# Editing a nanobody against an acyl carrier protein

The target is an acyl carrier protein from Eubacteriales: MEEKNIEFHRDRVYDTLKNIFMQRFSIDIVQQEGKFLDKHLLGWDIGLSARDLLYLYFDIEKEFGVTIPEDDIAEGKFTTFNNIVEMLCNIFEKSSKEAV

The starting nanobody, numbered sequentially along its chain: EVQLQASGGGLVQAGGSLRLSCAASGRTSDLGVMAWFRQAPGKEREFVTAINLRGGLTSYTDSVKGRFTISRDNAKNTVYLEMNSLKPEDTAVYYCATDYLGGGLSNRRVEEYDYWGQGTQVTVSS

All structures and outcomes here are computed predictions, not measurements.

## Step 1

Q: What does G55Q/G56Y/L57R do in CDR2?

A: It ranks far worse. Originally, the binder's Gly55 grazes the target, Gly56 makes a backbone hydrogen bond to target Gln32, and Leu57 nestles against target Ile27, Gln31, Phe36 and Ile46. The variant has no reliable pose, and no single swap can be blamed.

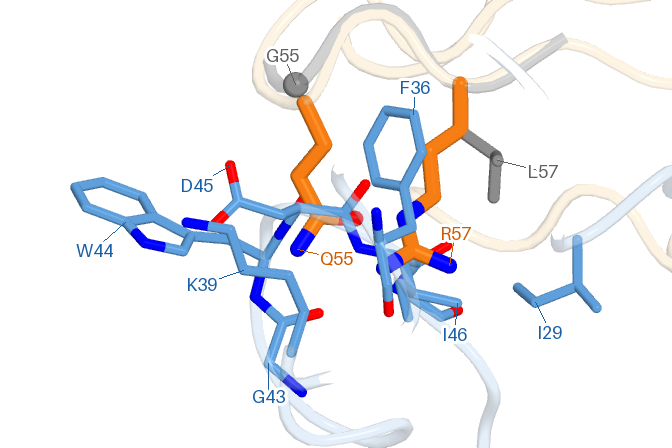
L57R and G55Q overlaid on the earlier pose near target Phe36 and Ile46, with old side chains gray, new ones orange and target residues blue. Dashes in these pictures mark polar contacts in a single prediction; the text follows the consensus of the predictions, so the two can differ.

## Step 2

Q: How does L57P fare?

A: It is predicted to destabilize the complex greatly, leaving the pose uncertain. Proline probably cannot reach across leucine's largely hydrophobic patch, and it also restricts the backbone.

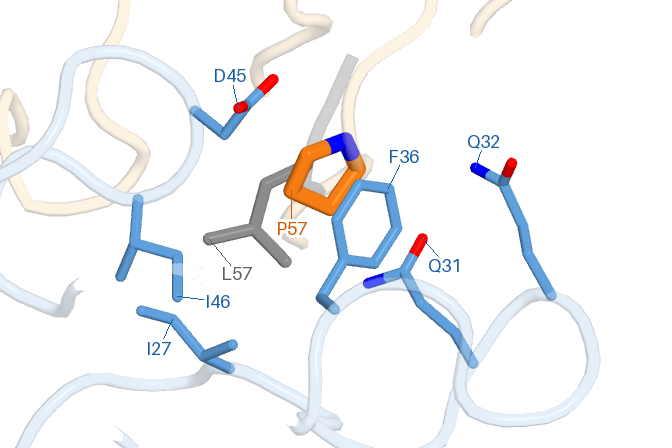
L57P beside target Ile27, Phe36 and Ile46.

## Step 3

Q: What about S59N/G104A/L105R, spanning CDR2 and CDR3?

A: This ranks worse. Binder Leu105 rested against target Ile27, while arginine only skims Phe25 and Asp52. Residue 104's backbone hydrogen bond shifts from target Gly47 to Ile46, and residue 59 stays marginal. Binder Tyr60 and Ser106 also lose hydrogen bonds to target Ser26 and Asp52, respectively. These losses plausibly explain the decline.

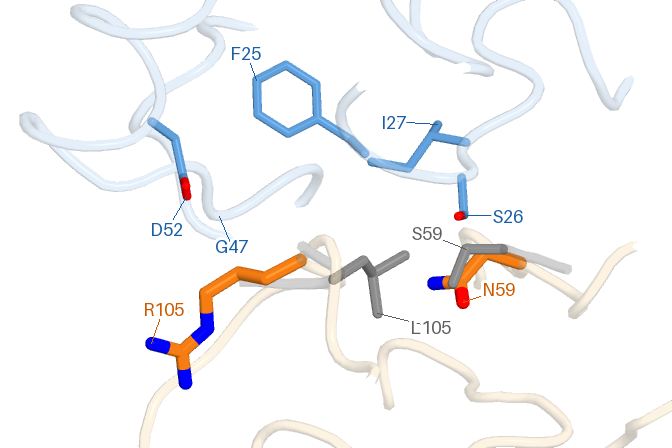
L105R and S59N near target Phe25, Ser26, Ile27 and Asp52.

## Step 4

Q: What happens with L57W?

A: The design ranks far worse and cannot be placed reliably. Tryptophan is hydrophobic too, but its rigid rings may be too bulky for leucine's spot.

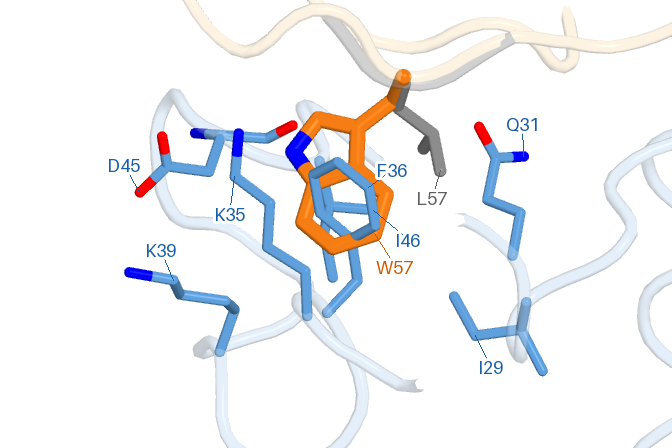
L57W overlaid on the earlier pose near target Gln31, Phe36 and Ile46.

## Step 5

Q: And G55R?

A: A large destabilization is predicted, with no dependable pose. Binder Gly55 lies just beside target Lys35, Phe36, Trp44 and Asp45, where a long arginine may not fit.

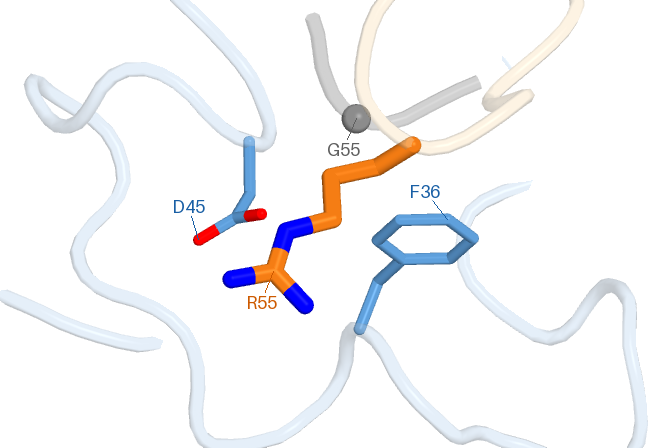
G55R beside target Phe36 and Asp45.

## Step 6

Q: How does N52F/G56K/L105M compare?

A: It ranks far worse. The swaps alter binder residues that hydrogen-bond to target Trp44 (Asn52) and Gln32 (Gly56) or touch Ile27 (Leu105). The resulting pose is too uncertain to show which matters.

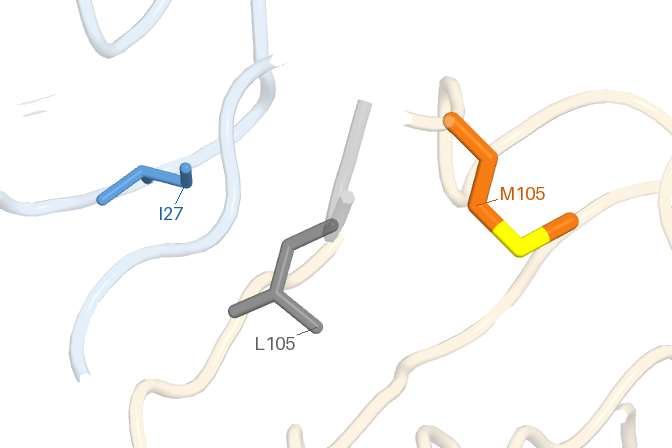
L105M overlaid on the earlier pose beside target Ile27.

## Step 7

Q: What comes of L57F/G103S/S106G?

A: The complex is predicted to be much less stable, and its arrangement is unclear. Binder Gly103 only brushed target Gly47, but Ser106 touched Phe25 and hydrogen-bonded to Asp52. Losing that hydroxyl could hurt, as could another aromatic ring at 57.

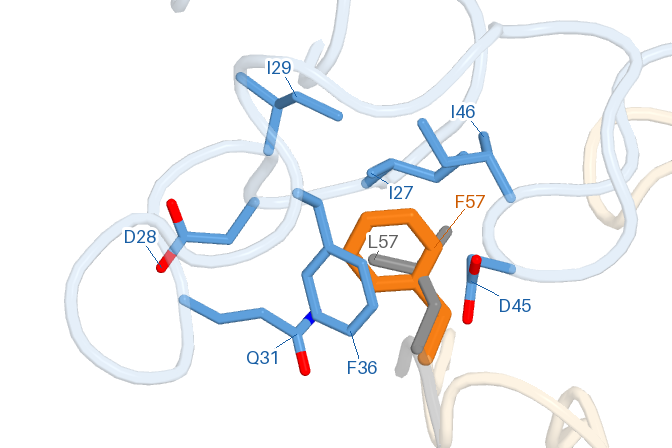
L57F near target Ile27, Phe36 and Ile46.

## Step 8

Q: What does G56S do alone?

A: It ranks far worse, without a trustworthy pose. Binder Gly56 bonds to target Gln32 through its backbone, and may need a conformation or close approach that even serine prevents.

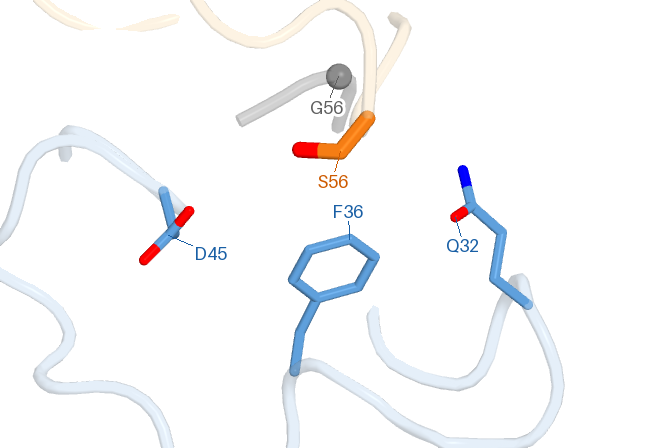
G56S near target Gln32, Phe36 and Asp45.

## Step 9

Q: And G55L/G56S/G103S?

A: This trio ranks far worse. Three binder glycines near the target gain side chains, and no clear pose emerges. G56S does comparable damage alone, so we learn little about the other two.

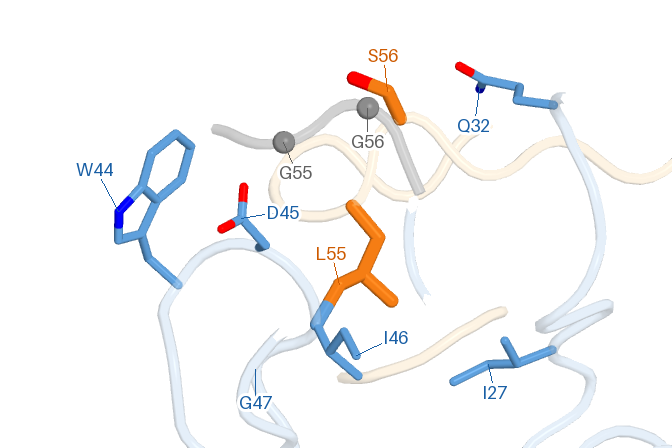
G55L and G56S near target Gln32, Trp44 and Asp45.

## Step 10

Q: How does G55S fare?

A: It is predicted to stabilize the complex and becomes the running best. Where glycine made only glancing contact, binder Ser55 sits against target Phe36 and Asp45, hydrogen-bonds to Asp45's backbone, and uses its own backbone to bond with Lys35. A small polar side chain apparently suits this spot.

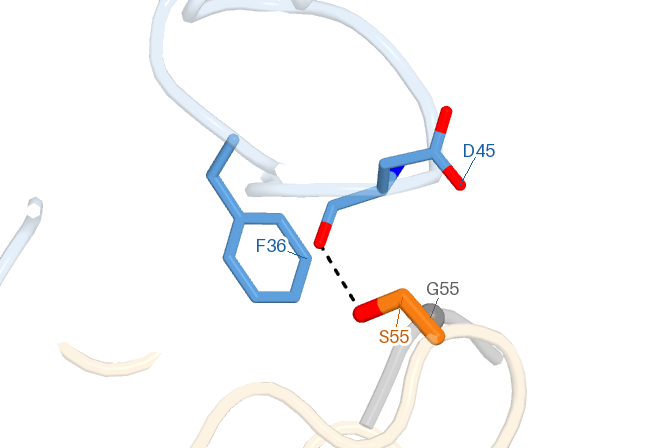
G55S beside target Phe36 and Asp45.

## Step 11

Q: What does N52L do to the running best?

A: It ranks about the same and is not kept. Binder Asn52 hydrogen-bonds to the backbone of target Trp44 and Asp45, whereas leucine leans on Ile46. Hydrophobic contact seems to offset the lost bonds.

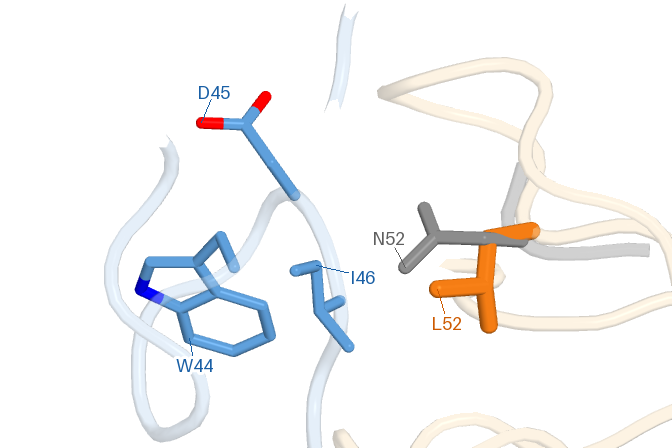
N52L near target Trp44, Asp45 and Ile46.

## Step 12

Q: What about N52L/L105Y/R109P?

A: The combination ranks better, and all three swaps carry forward. Binder Leu52 again meets target Ile46. In CDR3, residue 105 trades leucine's contact with target Ile27 for tyrosine's broader contact with Phe25, Leu48 and Asp52. Pro109 makes no steady contact but removes a positive charge near target Arg51.

There are losses: binder Ser59 leaves target Ile27, and Ser106 lets go of Phe25 and Asp52. Since N52L alone is neutral, the gain probably involves wider packing, reduced repulsion or both.

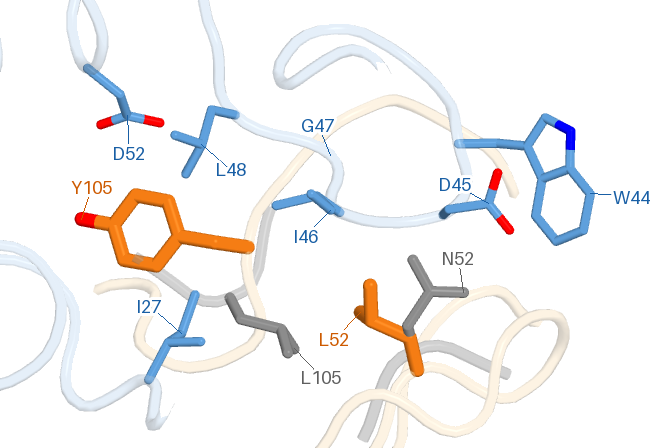
L105Y and N52L near target Ile27, Ile46, Leu48 and Asp52.

## Step 13

Q: What does V33N do in CDR1?

A: It ranks better and joins the running best. Neither valine nor asparagine touches the target consistently. Elsewhere, binder Ser59 regains target Ile27, and Ser106 forms hydrogen bonds with Phe25's backbone. The effect seems indirect, and the contacts do not reveal its cause.

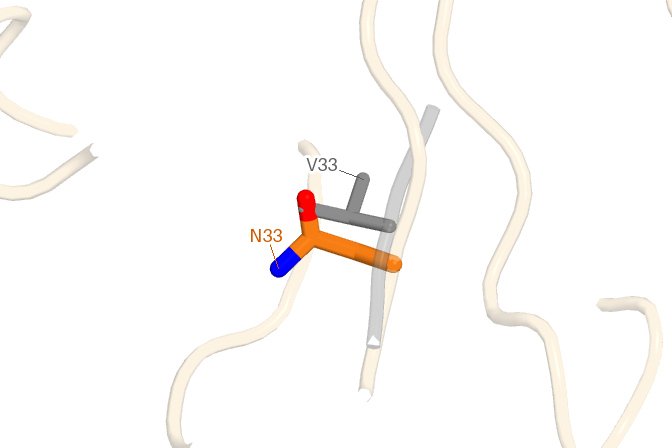
V33N, with no target residue close enough to draw.

## Step 14

Q: How about E112W in CDR3?

A: This swap is predicted to destabilize the complex severely, leaving no convincing pose. Binder Glu112 forms a salt bridge with target Arg51. Uncharged, bulky tryptophan cannot, which probably explains the drop.

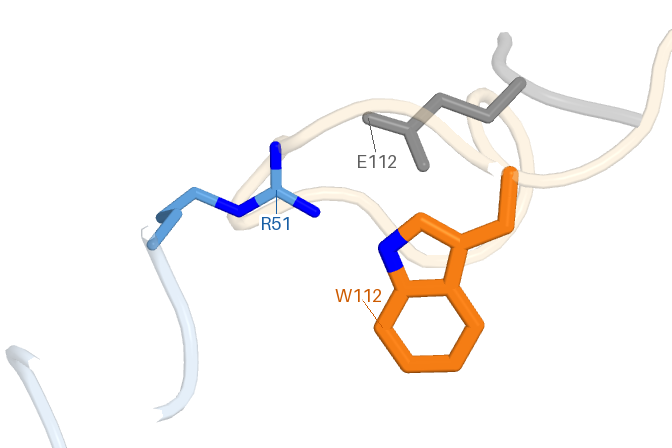
E112W overlaid on the earlier pose beside target Arg51.

## Step 15

Q: What follows from S55V/G56L/N107K?

A: The design ranks far worse, and its pose is unresolved. On the binder, valine lacks Ser55's hydrogen-bonding hydroxyl, leucine replaces the sensitive Gly56, and lysine displaces Asn107 from beside target Phe25. Any of these could contribute.

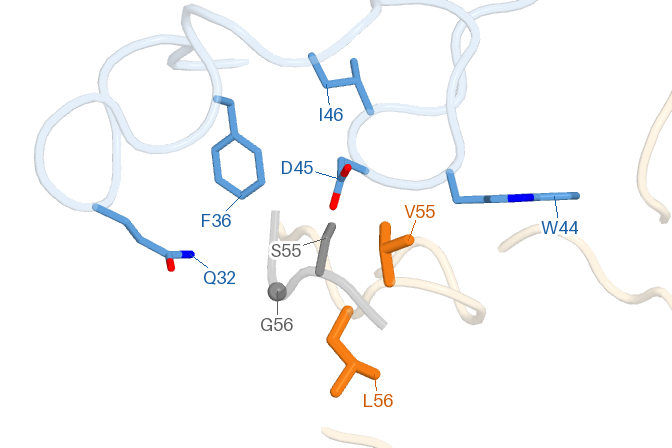
S55V and G56L near target Gln32, Phe36 and Asp45.

## Step 16

Q: And L52V/L57M/G102P?

A: Predicted stability hardly changes, so the running best stands. Binder Val52 only grazes target Ile46, and Met57 keeps Ile27, Phe36 and Ile46 but loses Gln31. Pro102 lies against target Trp44 and Gly47, where glycine had little contact. Gains and losses may cancel, and flexible methionine seems able to stand in for leucine.

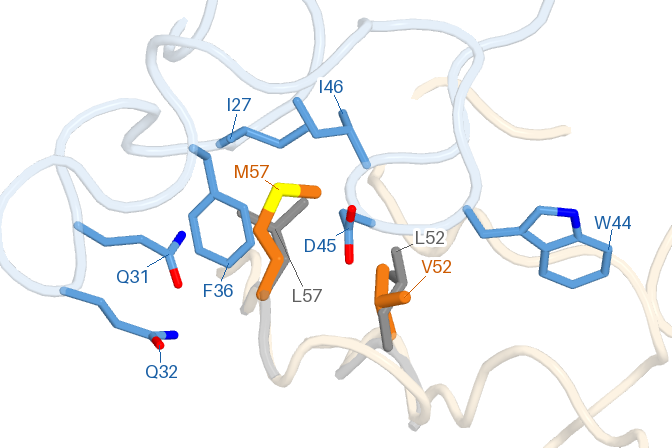
L57M and L52V near target Ile27, Phe36 and Ile46.

## Step 17

Q: What does R54Y do in CDR2?

A: It ranks worse and is dropped. Both side chains lie against target Trp44, but with tyrosine, binder Ser106 loses hydrogen bonds to target Phe25 and Ser26. Arginine may suit the tryptophan ring through a cation–π interaction, though that does not directly explain the losses in CDR3.

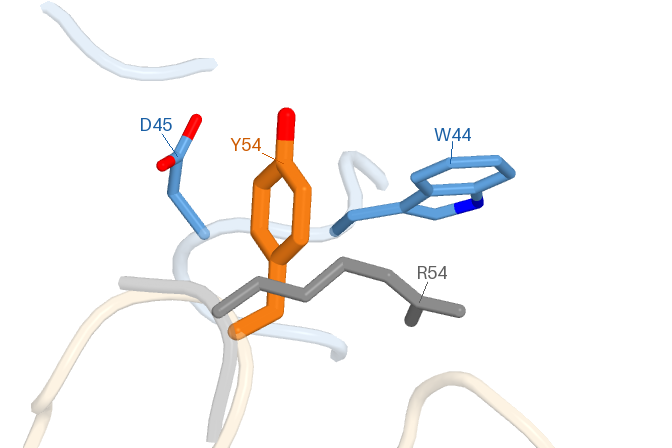
R54Y beside target Trp44 and Asp45.

## What this target wants

The best design carries V33N/N52L/G55S/L105Y/R109P, ranks far better than the start and has a confidently predicted interface: EVQLQASGGGLVQAGGSLRLSCAASGRTSDLGNMAWFRQAPGKEREFVTAILLRSGLTSYTDSVKGRFTISRDNAKNTVYLEMNSLKPEDTAVYYCATDYLGGGYSNRPVEEYDYWGQGTQVTVSS

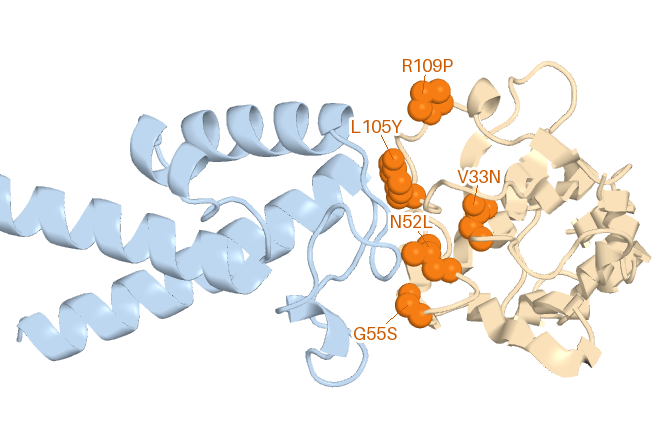
The final complex, with the target pale blue, the binder pale orange and changed side chains as orange spheres.

In the binder's CDR2, the predictions favor a close fit: arginine at 54 against target Trp44, small polar serine at 55 beside Asp45, glycine at 56, and leucine, or perhaps methionine, at 57 among Ile27, Phe36 and Ile46. Position 52 accepts asparagine or leucine. Binder Thr58 and framework Tyr60 add hydrogen bonds to target Gln31 and Ser26.

In CDR3, they favor an acidic residue at 112 facing target Arg51. They also favor tyrosine at 105, covering target Phe25, Ile27, Leu48 and Asp52, together with uncharged proline at 109, although neither is tested alone. Binder Ser106 supplies hydrogen bonds to target Phe25 and Ser26, apparently helped by Asn33 in CDR1.

The predictions argue against long side chains at 55, replacing Gly56, proline or large rings at 57, tyrosine at 54, and giving up the salt bridge to target Arg51.